Designing an antibody Fv against a DUF2087 protein

The surface this antibody covers on the DUF2087 domain-containing protein from Vagococcus hydrophili consists mainly of two helices and the loop between them. It is rich in glutamate, with a patch of aromatic and aliphatic side chains beside the acids.

Target sequence: MDEIKKKYFKDNRLTVIPKKEKNKLEVFSYCASFFEEDKEYSEVEINEVIMAFYDDYSIIRRYLVDYHFLERDKYGKVYKKTAKSS

Starting Fv: VH: QVQLKQSGPGLVQPSQSLSITCTVSGFSLSKYGVHWVRQSPGKGLEWLGLIRLRGLTFYSPAFISRLSISEDNSKSQVFFKMNSLQADDTAIYFCARKGDKNAGRYMAYWGQGTSVTVSS VL: DIVMTQSQKFMSTTVGDRVSITCKASQNVNNYLAWYQQKPGQSPKLLIYSASNRFTGVPDRFTGSGSGTDFTLTISNMQSEDLADYFCQQAYSLRSSTFGGGTKLEIK

Here is the predicted structure of the unmutated complex.
Amino acid sequence: MDEIKKKYFKDNRLTVIPKKEKNKLEVFSYCASFFEEDKEYSEVEINEVIMAFYDDYSIIRRYLVDYHFLERDKYGKVYKKTAKSS
Amino acid sequence: QVQLKQSGPGLVQPSQSLSITCTVSGFSLSKYGVHWVRQSPGKGLEWLGLIRLRGLTFYSPAFISRLSISEDNSKSQVFFKMNSLQADDTAIYFCARKGDKNAGRYMAYWGQGTSVTVSS
Amino acid sequence: DIVMTQSQKFMSTTVGDRVSITCKASQNVNNYLAWYQQKPGQSPKLLIYSASNRFTGVPDRFTGSGSGTDFTLTISNMQSEDLADYFCQQAYSLRSSTFGGGTKLEIK
């Protein structure tokens, strides 16, 4: 965790999205740590959490869903942090 | 047994800074954010800001220029600082934690309040 | 900012009455609306969340209704301990939240 923060974050903001898949997984796992378990988020709220650490929130939101760190319903109205054991 | 206990001065001179410490128990600051709200006769309840997991902060636009919220997880403390107080900043200041699950947008647990008077 | 309006600042009532307190949002807030009760010298207490859900320990005489812009808190069979200030709050966004001006229930 601290090594990922040191390499990819400055002042609690993500500086670069890595190109290699392994590095992406580590960075997005760290990004997922900004989200509460057992909370239903609207897309507005998801975007607001991401905007606190990265300006282009839509690309991060897509990555977090595609990499299964977040789940969303069919219409994008409700998001949840993915359970680790699923 | 979620509890939020507040400390800080009751009387502040104009242009001075207000500092309030909210000490929490029954939950971890690593899992729950803390909101700040004030209440005054003229303006009622006003949301001031929020500190979230990993220290992410959100401030009301009306207060962002003079408000700072920080935390020390090892002491279970949240620190509220507001600069350049004036008479209309006289209010009761609260820290609050949101509820669990579906109540997670709403302030379910409140500190006792810190009554702040700005002498003119 | 989303403005929350409680048009009645004071309401007179008696024990046993049915009382309805209204709250209007300046724009759609879906069901992201809470009601709080506050007695003198006390912190606010969460009564209703998500427009209609009672928080833990809240008596079933408290009912929340509405969505979008128009919301109502109803107290059936008013009790003396229900004399308090009541505030609505929109929770549409993490970084912006606003409260209604409050409604004080008083004895006739």

Numbering runs sequentially along each chain and follows no antibody scheme. All structures, and the direction of every change in binding, are computed predictions unconfirmed by measurement. Each trial modifies the working design, meaning the best so far, which is initially the starting Fv.

Trial 1 puts lysine in place of Leu56, arginine in place of Lys98 and proline in place of Arg105, all in the heavy chain. Leu56 in CDR-H2 rests on target Phe34 and Ala52. In CDR-H3, Lys98 forms a salt bridge with target Glu36, while Arg105 pairs with Glu45 and hydrogen-bonds to Ser42. The combination is expected to reduce affinity greatly. No reliable pose emerges, but charging a hydrophobic contact and deleting a salt bridge are both plausible costs.

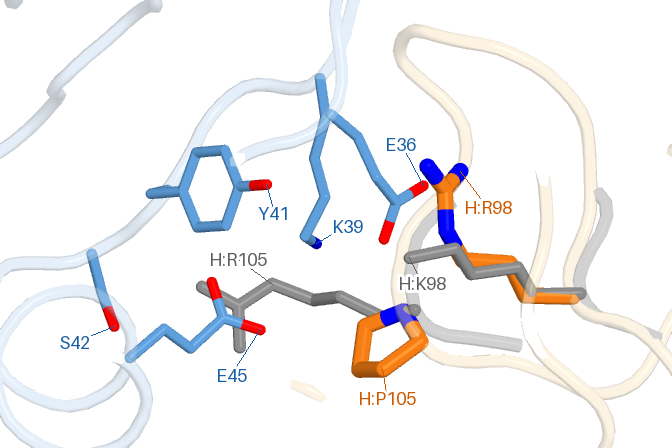
Heavy-chain proline in place of Arg105 and arginine in place of Lys98, overlaid on the earlier pose, with old side chains gray, new ones orange and target Glu36, Ser42 and Glu45 blue. Dashes in these pictures mark polar contacts in a single prediction; only those that persist from model to model count as bonds in the text.

Trial 2 has isoleucine in place of heavy-chain Leu53, arginine in place of heavy-chain Lys101 and arginine in place of light-chain Ser93. The originals respectively lean on target Glu36, graze Asp38 and hydrogen-bond to Glu48. This set is expected to hurt. Ile53 adds target Phe34 and Phe35, Arg101 makes a backbone hydrogen bond with Asp38, and Arg93 pairs with Glu48. Light-chain Leu94 and Arg95 lose some packing, but the contacts do not clearly explain the result.

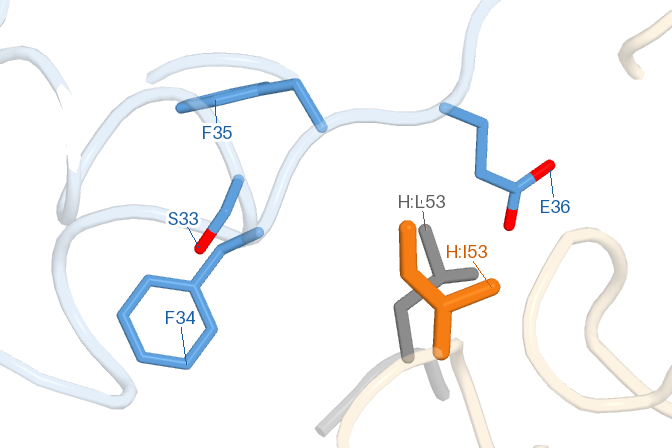
Isoleucine in place of heavy-chain Leu53, beside target Phe34, Phe35 and Glu36.

Trial 3 tests only proline in place of heavy-chain Leu53, the CDR-H2 residue lying against target Glu36. It is expected to reduce affinity. The pose is uncertain, though proline restricts the backbone and may reshape the loop.

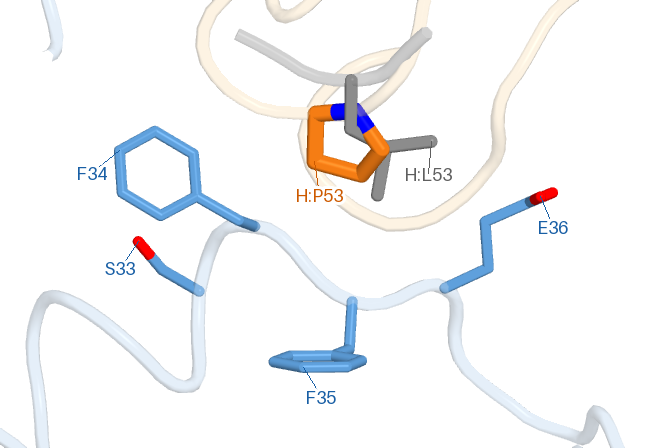
Proline in place of heavy-chain Leu53, near target Phe34 and Glu36.

Trial 4 combines phenylalanine in place of heavy-chain Arg54 with asparagine in place of light-chain Leu94. Arg54 lies across target Tyr30, Ser33 and Phe34, with hydrogen bonds to Ser33 and Asn12. Leu94, in CDR-L3, sits against target Glu45 and Glu48 and bonds to the latter through its backbone. The pair is expected to hurt badly. There is no dependable model, but phenylalanine lacks arginine's side-chain hydrogen-bond donors, and asparagine offers less nonpolar surface than leucine.

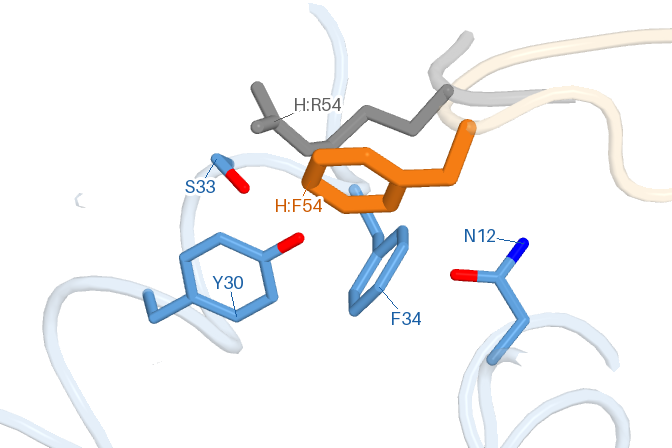
Phenylalanine in place of heavy-chain Arg54, overlaid on the earlier pose with target Asn12, Tyr30, Ser33 and Phe34.

Trial 5 uses glutamine in place of heavy-chain Arg54 and valine in place of light-chain Leu94, plus alanine in place of heavy-chain Phe58, which touches target Glu48. These substitutions are expected to reduce affinity. The new contacts cannot be placed, although three smaller side chains could mean less packing.

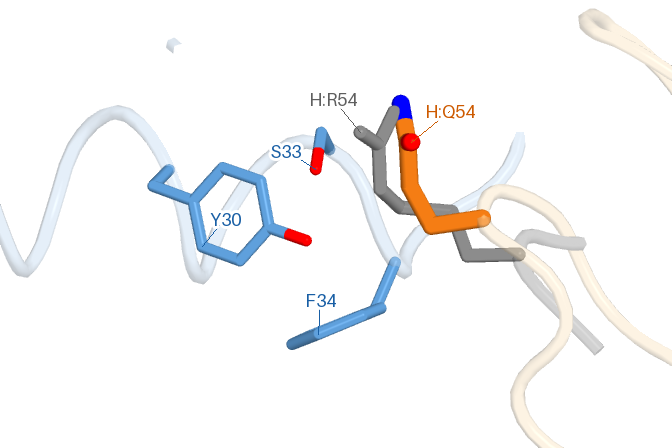
Glutamine in place of heavy-chain Arg54, with target Tyr30, Ser33 and Phe34.

Trial 6 isolates the position facing target Glu45 and Glu48, with histidine in place of light-chain Leu94. It is expected to hurt. The geometry is unresolved, but a polar ring may fit the glutamates' carbon stems less well than leucine.

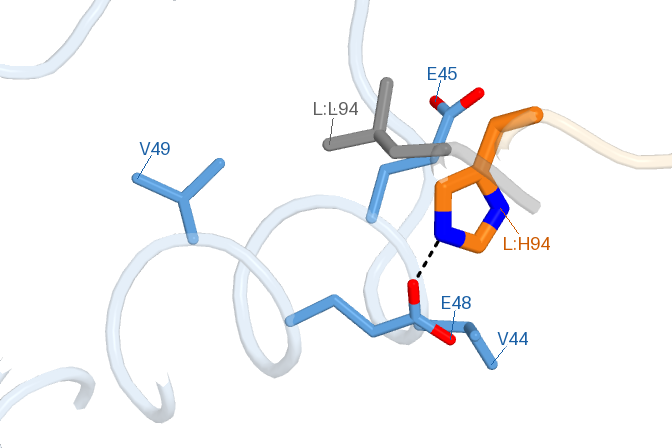
Histidine in place of light-chain Leu94, near target Glu45 and Glu48.

Trial 7 brings isoleucine in place of heavy-chain Leu53 and phenylalanine in place of both heavy-chain Leu56 and light-chain Leu94. These leucines meet the target at Glu36, at Phe34 and Ala52, and at Glu45 and Glu48. The change is expected to reduce affinity. Both heavy-chain positions keep their partners, and Phe94 adds target Lys39, Tyr41 and Val49, but heavy-chain Arg54 loses its backbone bond to Asn12. The bulkier rings may shift the Fv at a cost that the extra contacts cannot repay.

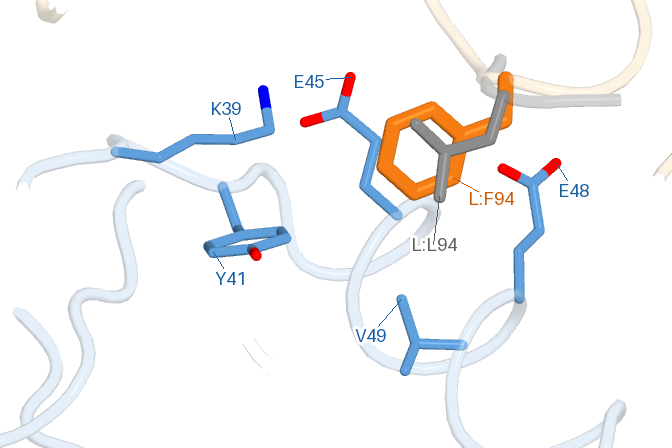
Phenylalanine in place of light-chain Leu94, among target Lys39, Tyr41, Glu45, Glu48 and Val49.

Trial 8 puts lysine in place of light-chain Ser93, which hydrogen-bonds to target Glu48. This is expected to reduce affinity sharply. No trustworthy pose explains why, but a positive charge near this glutamate is evidently not enough.

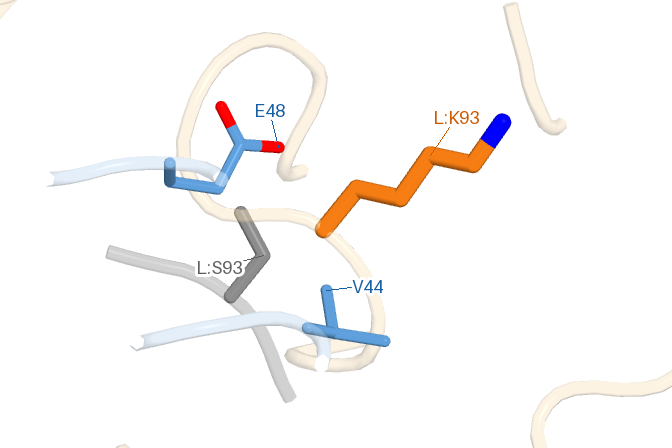
Lysine in place of light-chain Ser93, near target Val44 and Glu48.

Trial 9 pairs glutamate in place of heavy-chain Asn102, which brushes target Glu40, with arginine in place of light-chain Ser93, the partner of Glu48. Together they are expected to enhance affinity, and both enter the working design. Glu102 has no stable contact, Arg93 lies against target Glu48, and light-chain Arg95 trades packing there for a backbone hydrogen bond. Heavy-chain Lys98 loses its bridge to Glu36. CDR-L3 may sit better, but Arg93 also appears in the unfavorable trial 2, and neither substitution can be credited alone.

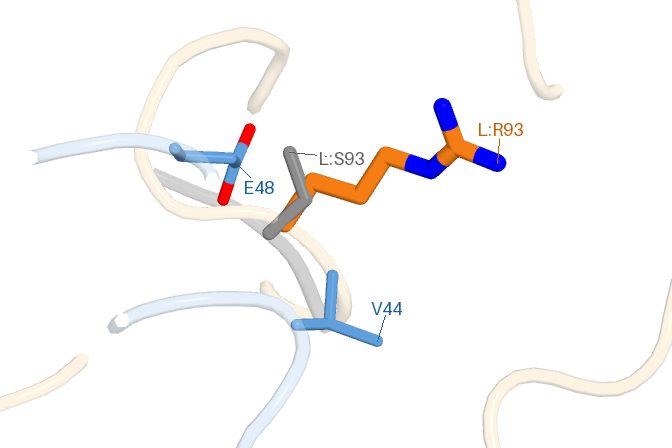
Arginine in place of light-chain Ser93, near target Val44 and Glu48.

Trial 10 places valine in place of both heavy-chain Leu56 and Arg105, and asparagine in place of light-chain Arg93. Leu56 now touches target Asn12, Phe34 and Ala52, while Arg105 pairs with Glu45 and Arg93 contacts Glu48. The set is expected to hurt severely. The complex cannot be modelled with confidence, but shortening side chains at three contact sites is a likely cause.

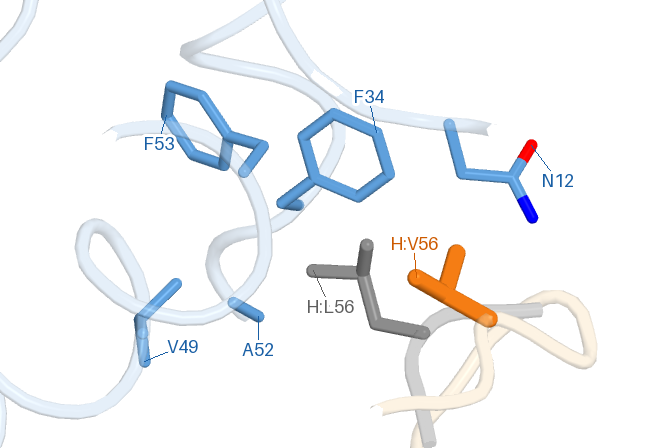
Valine in place of heavy-chain Leu56, with target Asn12, Phe34, Ala52 and Phe53.

Trial 11 tests arginine in place of heavy-chain Tyr32, a CDR-H1 residue that only just reaches target Glu36. It is expected to help and joins the working design. Arg32 forms a salt bridge with Glu36 and hydrogen-bonds to the backbone of target Glu37, although light-chain Arg95 loses its bond to Glu48. A long, positive side chain probably suits this acidic loop, particularly with the Lys98 bridge gone.

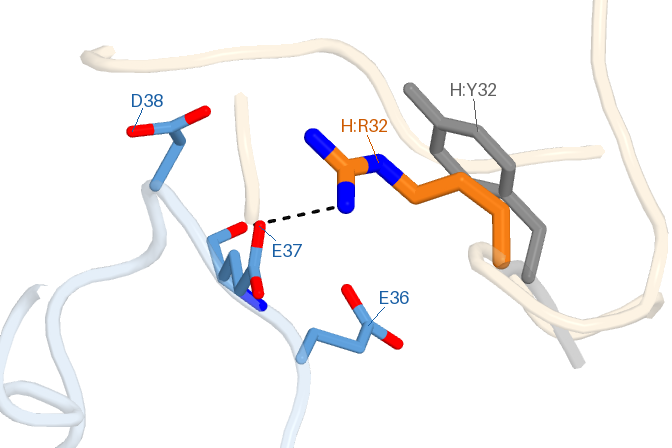
Arginine in place of heavy-chain Tyr32, beside target Glu36, Glu37 and Asp38.

Trial 12 puts proline in place of heavy-chain Leu53, still against target Glu36, in this updated background. It is expected to reduce affinity greatly. Pro53 touches target Phe34 and Glu36, and heavy-chain Lys31 and Gly33 gain backbone bonds to Glu37 and Glu36, while heavy-chain Leu56 leaves Asn12. These contacts do not account for so large a penalty.

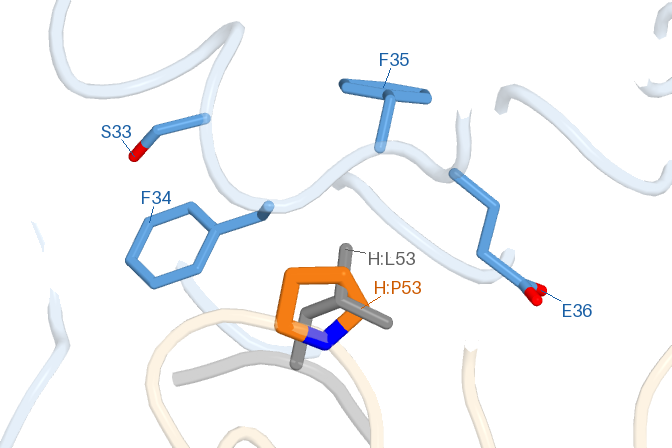
Proline in place of heavy-chain Leu53, with target Ser33 through Glu36.

Trial 13 couples proline in place of heavy-chain Leu53, at target Glu36, with methionine in place of light-chain Leu94, at Glu45 and Glu48. The pair is expected to hurt a great deal. The same CDR-H1 contacts appear, but Met94 hardly reaches its glutamates and loses the backbone bond. Light-chain Arg93 leaves Glu48, and heavy-chain Arg52 loses its bond to Phe34. A looser CDR-L3 may contribute, though proline alone already carries a large predicted penalty.

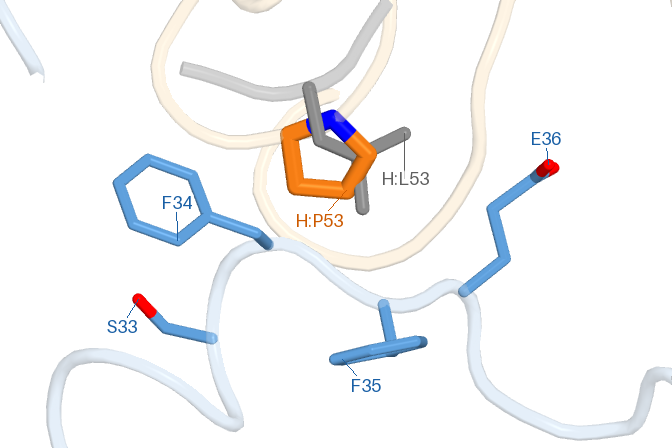
Proline in place of heavy-chain Leu53, beside target Phe34, Phe35 and Glu36.

Trial 14 makes three heavy-chain substitutions: proline in place of Leu53, glycine in place of Phe58 and glutamate in place of Asp100. Leu53 contacts target Glu36, Phe58 rests on Glu48 and Ala52, and Asp100 has no consistent partner. The trio is expected to enhance affinity and is carried forward. Pro53 meets target Phe34 and Glu36, the CDR-H1 backbone bonds form again, Glu100 reaches Asp38, and Gly58 makes no lasting contact. Heavy-chain Arg52 loses its bonds to Phe34 and Glu36, and light-chain Arg93 leaves Glu48. Comparison with trial 12 points to Gly58, Glu100 or both as the difference. Perhaps removing the ring lets the proline-bearing loop settle.

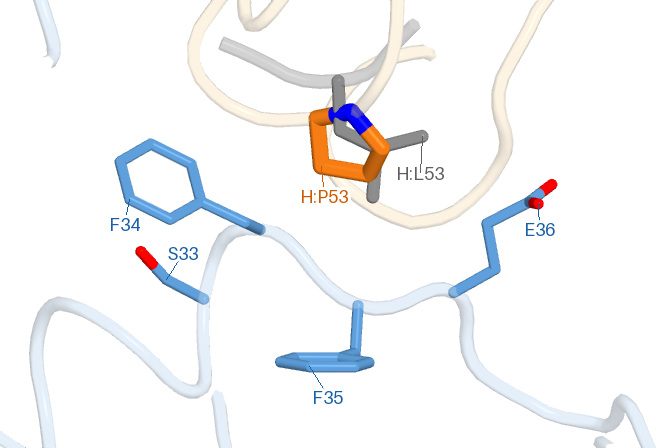
Proline in place of heavy-chain Leu53, near target Ser33, Phe34 and Glu36.

Trial 15 puts tyrosine in place of heavy-chain Arg32, which pairs with target Glu36, and asparagine in place of heavy-chain Arg54, which spans Asn12, Tyr30, Ser33 and Phe34. This is expected to reduce affinity, so the working design stands. Tyr32 hydrogen-bonds to target Asp38 but gives up the salt bridge, and Asn54 retains only Ser33 and Phe34. Heavy-chain Glu100 and Lys101 also lose packing against Asp38. Lost charge and reach are the likely causes, though their shares cannot be separated.

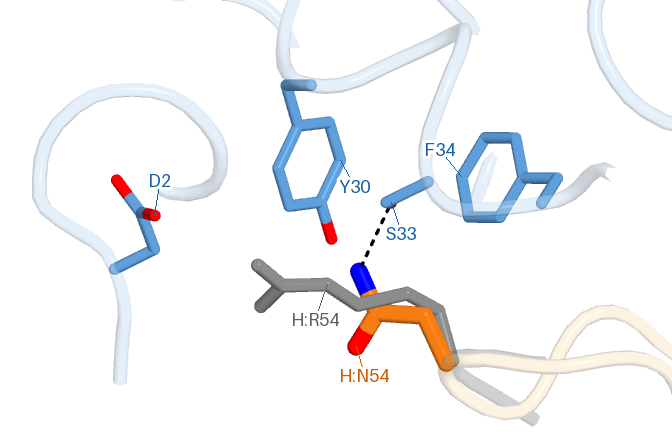
Asparagine in place of heavy-chain Arg54, with target Tyr30, Ser33 and Phe34.

The best design overall comes from trial 14 and is predicted to bind far better than the start. It carries heavy-chain Arg32, Pro53, Gly58, Glu100 and Glu102, with light-chain Arg93.

Final Fv: VH: QVQLKQSGPGLVQPSQSLSITCTVSGFSLSKRGVHWVRQSPGKGLEWLGLIRPRGLTGYSPAFISRLSISEDNSKSQVFFKMNSLQADDTAIYFCARKGEKEAGRYMAYWGQGTSVTVSS VL: DIVMTQSQKFMSTTVGDRVSITCKASQNVNNYLAWYQQKPGQSPKLLIYSASNRFTGVPDRFTGSGSGTDFTLTISNMQSEDLADYFCQQAYRLRSSTFGGGTKLEIK

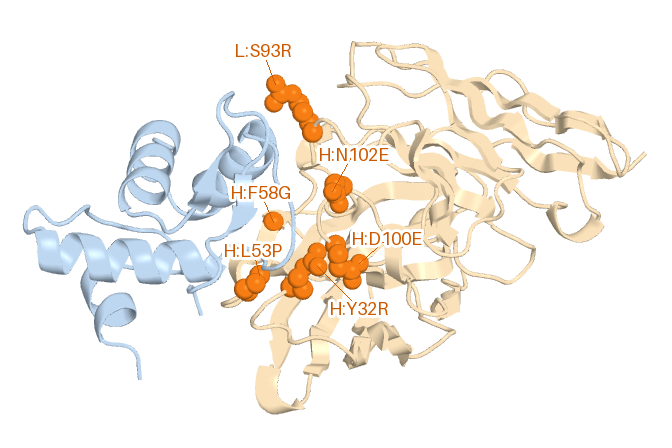
The final complex, with the target pale blue, the Fv pale orange and side chains that differ from the start as orange spheres.

The predictions favor long, positive side chains at specific target acids, with heavy-chain Arg32 at Glu36 and Arg105 at Glu45. On the patch around target Phe34, they favor the reach and hydrogen bonding of heavy-chain Arg54 beside a medium-sized aliphatic residue, Leu56. Light-chain position 94 does best as leucine among the residues tried, with its backbone bonded to target Glu48. Backbone hydrogen bonds from CDR-H1 and CDR-H3 to the target loop from Glu36 to Glu40 round out the confidently modelled interface.

The predictions disfavor variants that replace those arginines or leucines, although most of that evidence comes from combined substitutions. They also argue against adding bulk just to gain contacts, or positive charge indiscriminately, as with lysine at light-chain position 93. Proline at heavy-chain position 53 is favored only in the company of Gly58 and Glu100, so the three are best kept together.